Mutations in an antibody Fv directed at a Pirellulales TUDOR domain protein

The target is the hypervirulence associated protein TUDOR domain-containing protein from Pirellulales.

Target sequence (residues cited without a prefix): MSNKYREGQQVKWKWGAGYGHGEVKSRFDRKVTRRIDGQEVTRDGSKENPAYYVTVEDANNVLKLGSELESDA

Starting Fv (heavy chain H: and light chain L:, each numbered sequentially): VH: EVQLVESGAEVKKPGSSVKVSCMASGGSFRNTYFSWVRQAPGQGLEWMGGIFPYYGTTNYAQKFQGRVTITADASTSTVYMELSSLRSEDTAVYYCAREGSAGSPYYDVNGLVVWGQGTTVTVSS VL: QSALTQPASLSGSPGQSITISCSGSSSDVELLKSISWYQQHPGKAPKLIIYDVSKRPSGVSDRLSGSKSGTTASLTISGLQAEDEADYYCSSLVYPPYYVFGGGTKLTVL

All structures and binding outcomes described here come from computation, and none from experiment.

Variant 1 introduces H:Y33→P, H:E99→D and H:P105→Y, and predicted binding is reduced. In the starting Fv, H:Y33 rests on target A17, H:E99 lies against G16 and A17 and hydrogen-bonds to the A17 backbone, and H:P105 grazes N60. The variant cannot be placed reliably, so its contacts are unknown.

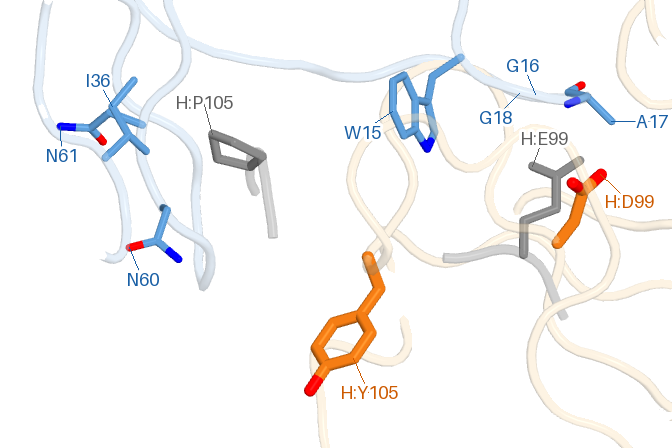
H:P105→Y and H:E99→D overlaid on the earlier pose near W15, A17 and N60, with old side chains gray, new ones orange and target residues blue. In every panel, a dashed line is a polar contact in that particular model; only those that persist from model to model count as bonds in the text.

Variant 2, also made from the starting Fv, carries H:Y54→H, H:S104→Y and L:P97→M and has lower predicted affinity. The original H:Y54 and L:P97 meet target H21 and A17, respectively, while H:S104 skims D37 and N60. No dependable model shows what replaces these contacts.

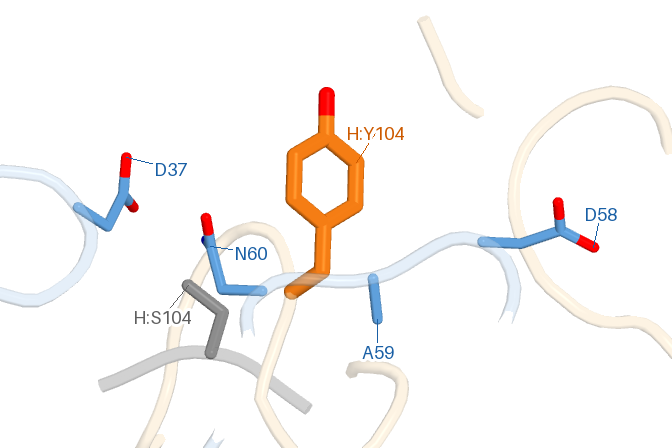
H:S104→Y beside target D37, D58, A59 and N60.

Variant 3 combines H:Y54→Q, H:G100→Y and H:G103→L and is predicted to weaken binding. The two glycines make backbone hydrogen bonds to W15 and N60. Bulky replacements may distort this stretch of CDR-H3, although the new pose is too uncertain to tell.

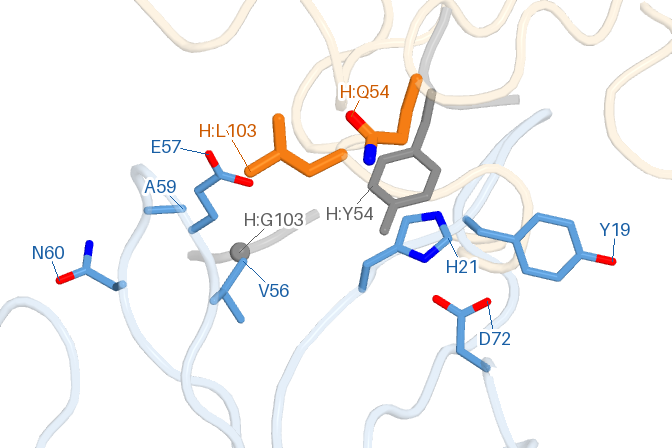
H:G103→L and H:Y54→Q overlaid on the earlier pose near target H21 and N60.

With H:Y55→S, H:E99→A and H:A102→Y in variant 4, the modelled interaction gets weaker. The mutations remove a ring that lies on target Y19 and H21, remove the carboxylate that bonds to A17, and enlarge a small residue next to W15. The resulting contacts are unresolved.

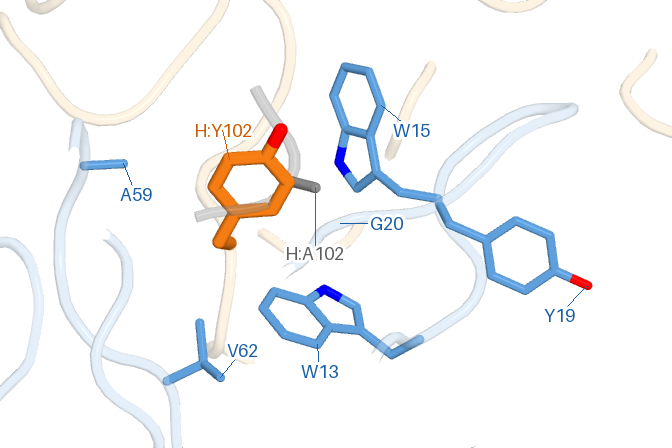
H:A102→Y beside target W13, W15 and Y19.

Variant 5 carries H:Y55→E, H:E99→I and L:L93→P, and predicted affinity is lower. Isoleucine cannot supply the glutamate's hydrogen bond, and the replaced L:L93 covers G16 and A17. No trustworthy pose emerges, and the starting Fv remains the parent sequence.

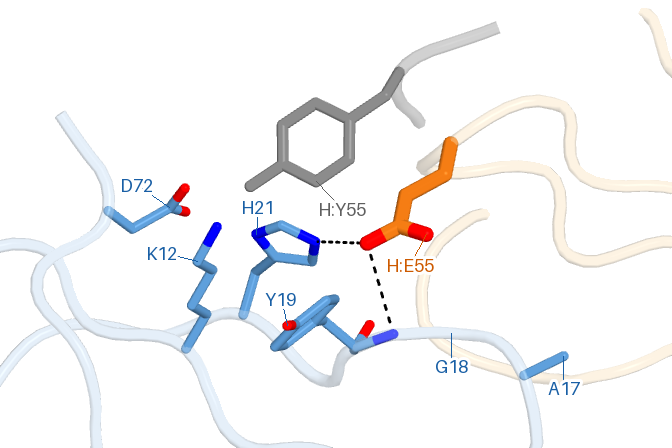
H:Y55→E beside target K12, Y19, H21 and D72.

Variant 6 pairs H:A102→P with H:S104→N, and predicted binding is improved. Where alanine meets only W15, proline fits against both W13 and W15, plausibly because its compact ring suits aromatic faces. Position H:104 stays marginal, now brushing A59. Elsewhere, H:N31 gains a hydrogen bond to target H21, while H:G100 loses its bond to W15. Both mutations enter the parent sequence.

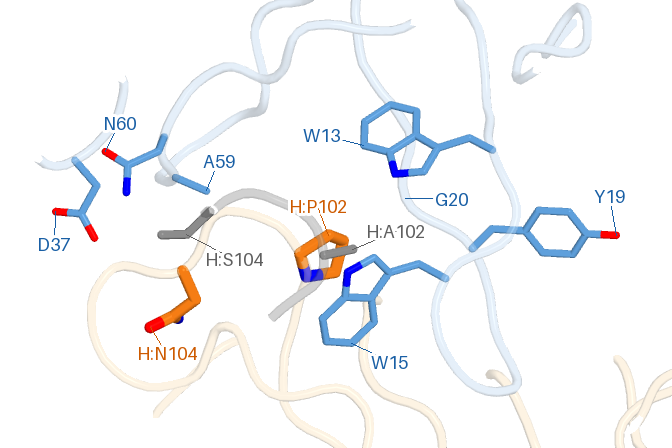
H:A102→P and H:S104→N near target W13, W15, A59 and N60.

In variant 7, H:S101→L, H:G103→I and L:Y95→N are predicted to weaken binding greatly. H:I103 touches N60 without the backbone hydrogen bonds that glycine makes, and L:N95 loses the tyrosine's bond to the G16 backbone. H:L101, like serine, only grazes W15. The lost hydrogen bonds are a likely cause, and the mutations are dropped.

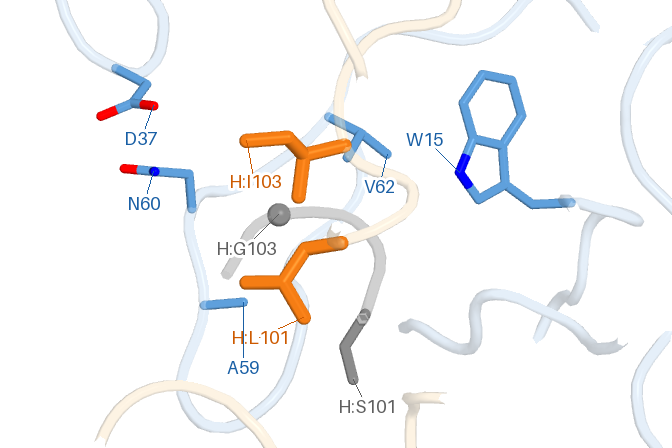
H:G103→I and H:S101→L near target W15 and N60.

Variant 8 introduces H:G100→S, H:S101→D and H:V109→G, and the modelled interaction gets stronger. Positions H:100 and H:101 go from glancing contact with W15 to backbone hydrogen bonds with it, and H:D101 also leans on A59. H:G109 remains peripheral, while H:S28 newly engages E57 and D58. Because the bonds to W15 involve backbone, a better-seated loop may explain the gain. This variant becomes the parent sequence.

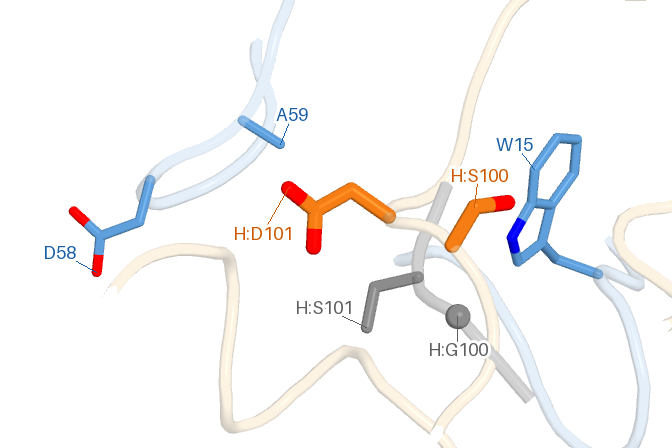
H:S101→D and H:G100→S near target W15, D58 and A59.

Variant 9 carries H:F52→D, L:V94→L and L:Y98→R, and predicted binding is essentially unchanged. Aspartate gives up most of the phenylalanine's contact with target G18, Y19 and H21, while H:Y55 gains a hydrogen bond to K12, which may compensate. Neither light-chain position holds the target steadily, before or after. The parent sequence is retained.

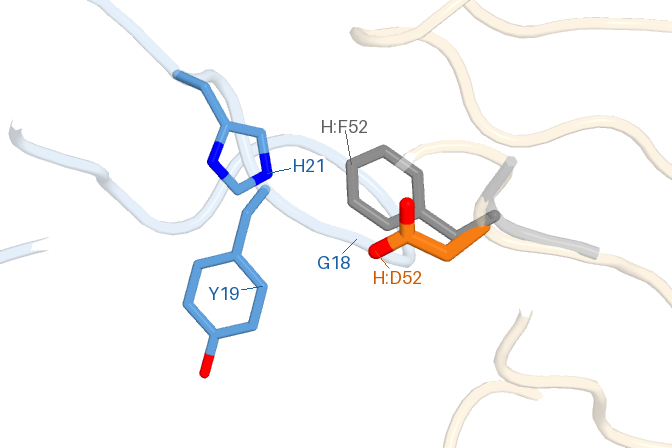
H:F52→D beside target G18, Y19 and H21.

For variant 10, with H:S28→K and H:Y107→K, predicted affinity is lower. H:K28 bonds to the backbone of D58 instead of E57, and H:K107 loses the tyrosine's contact with W15. The salt bridge between H:R30 and E57 also disappears, so the added positive charge near this acidic patch brings no evident benefit. Neither mutation is kept.

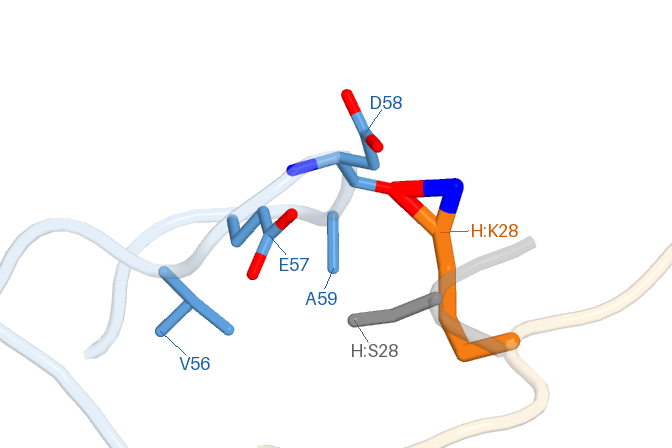
H:S28→K beside target E57, D58 and A59.

Variant 11 combines H:S28→Y, H:Y55→N and H:E99→V, and predicted binding is sharply reduced. The pose shifts, and H:Y28 lies along D58, A59 and N60 without the bond to E57. H:N55 bonds to target H21 in place of D72, and H:V99 meets W15 but cannot bond to A17. The new packing apparently fails to make up for the lost polar anchors, and the parent sequence stands.

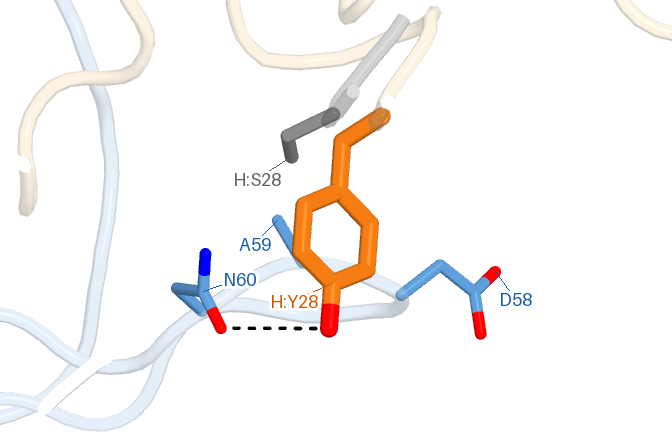
H:S28→Y near target D58, A59 and N60, with the earlier binder overlaid on the new pose.

With H:S28→T, H:Y33→G and H:N110→Q in variant 12, the modelled interaction gets much weaker. H:T28 bonds to the D58 backbone rather than that of E57, and glycine removes the ring that covers A17. H:Q110 sits more closely on G16. Either loss could matter, but their effects cannot be separated, and the variant is set aside.

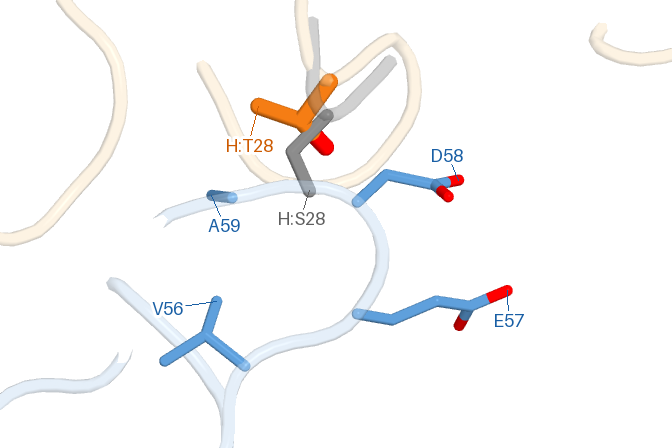
H:S28→T beside target E57, D58 and A59.

Variant 13 carries H:Y55→S, H:P102→Y and L:L31→I and has far lower predicted affinity. H:S55 reaches neither target H21 nor D72. H:Y102 spreads onto G18 and Y19 but leaves W13, suggesting that it is too large for the proline's site. Position L:31 has no stable contact in either form. The parent sequence is unchanged.

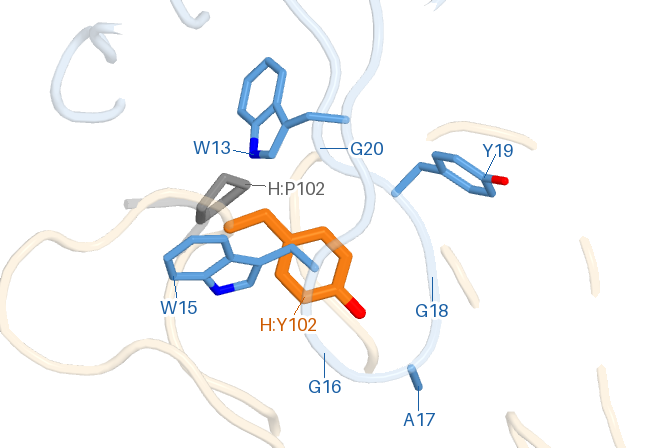
H:P102→Y beside target W13, W15, G18, Y19 and G20.

Variant 14 introduces H:F52→D, H:N104→S and H:Y107→D and is predicted to strengthen binding. H:D52 only skims G18 and Y19, which phenylalanine covers, H:S104 loses the asparagine's hydrogen bond to Q39, and H:D107 rests on W15 as tyrosine does. These contacts do not explain the gain. All three mutations pass into the parent sequence.

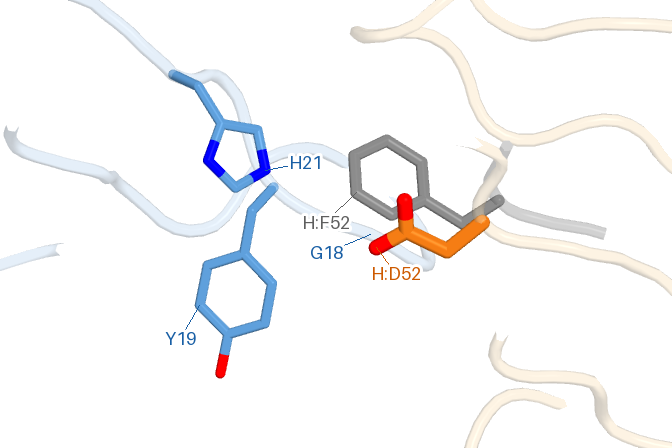
H:F52→D with target G18, Y19 and H21.

Variant 15 pairs H:S104→L with L:L93→N, and predicted binding is reduced. H:L104 adds only faint contact with W15 and V41. The polar L:N93 largely loses the leucine's hold on G16 and A17, and L:Y95 no longer bonds to the G16 backbone. A looser light-chain grip on this target loop is a plausible cause, and the mutations are not kept.

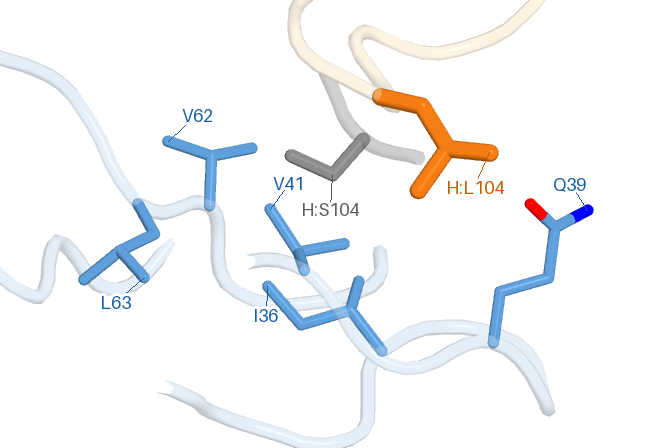
H:S104→L near target I36, Q39 and V41.

The best design is variant 14, whose predicted affinity is far higher than that of the starting Fv and whose interface is modelled with confidence. It differs from the start by H:F52→D, H:G100→S, H:S101→D, H:A102→P, H:Y107→D and H:V109→G.

Final sequence: VH: EVQLVESGAEVKKPGSSVKVSCMASGGSFRNTYFSWVRQAPGQGLEWMGGIDPYYGTTNYAQKFQGRVTITADASTSTVYMELSSLRSEDTAVYYCARESDPGSPYDDGNGLVVWGQGTTVTVSS VL: QSALTQPASLSGSPGQSITISCSGSSSDVELLKSISWYQQHPGKAPKLIIYDVSKRPSGVSDRLSGSKSGTTASLTISGLQAEDEADYYCSSLVYPPYYVFGGGTKLTVL

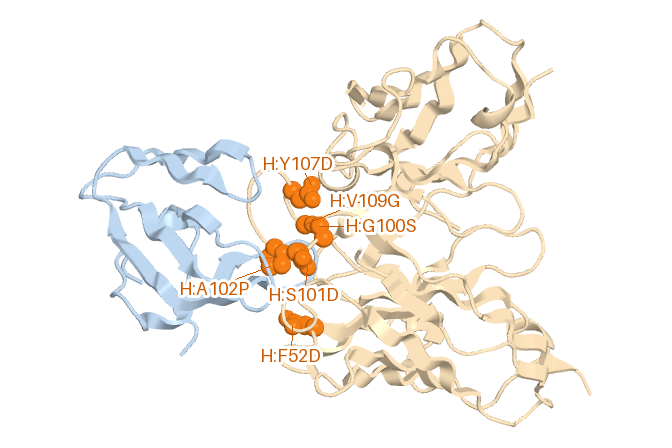
The final complex, with the target pale blue, the binder pale orange and side chains that differ from the start as orange spheres.

Because every variant contains several mutations, preferences at single positions are inferences. The predictions favor a binder that encloses the target loop from W15 to A17. A compact proline at H:102 fits against W13 and W15, H:S100 and H:D101 accompany backbone hydrogen bonds to W15, and aspartate or tyrosine at H:107 maintains contact with that tryptophan. The small residues G16 and A17 leave their backbone accessible to hydrogen bonds from H:E99, H:D108 and L:Y95, with aromatic or aliphatic cover from H:Y33, L:L93 and L:P97.

Beside this core, the predictions favor tyrosines at H:54 and H:55, which both lie on target H21 and bond to D72, and a small serine at H:28 with arginine at H:30 to engage E57. An aromatic ring at H:52 appears dispensable. They disfavor designs that replace H:E99, H:Y55, H:Y33 or L:L93, put lysine at H:107, enlarge H:S28 or H:G103, or place bulky side chains at H:102 or H:104.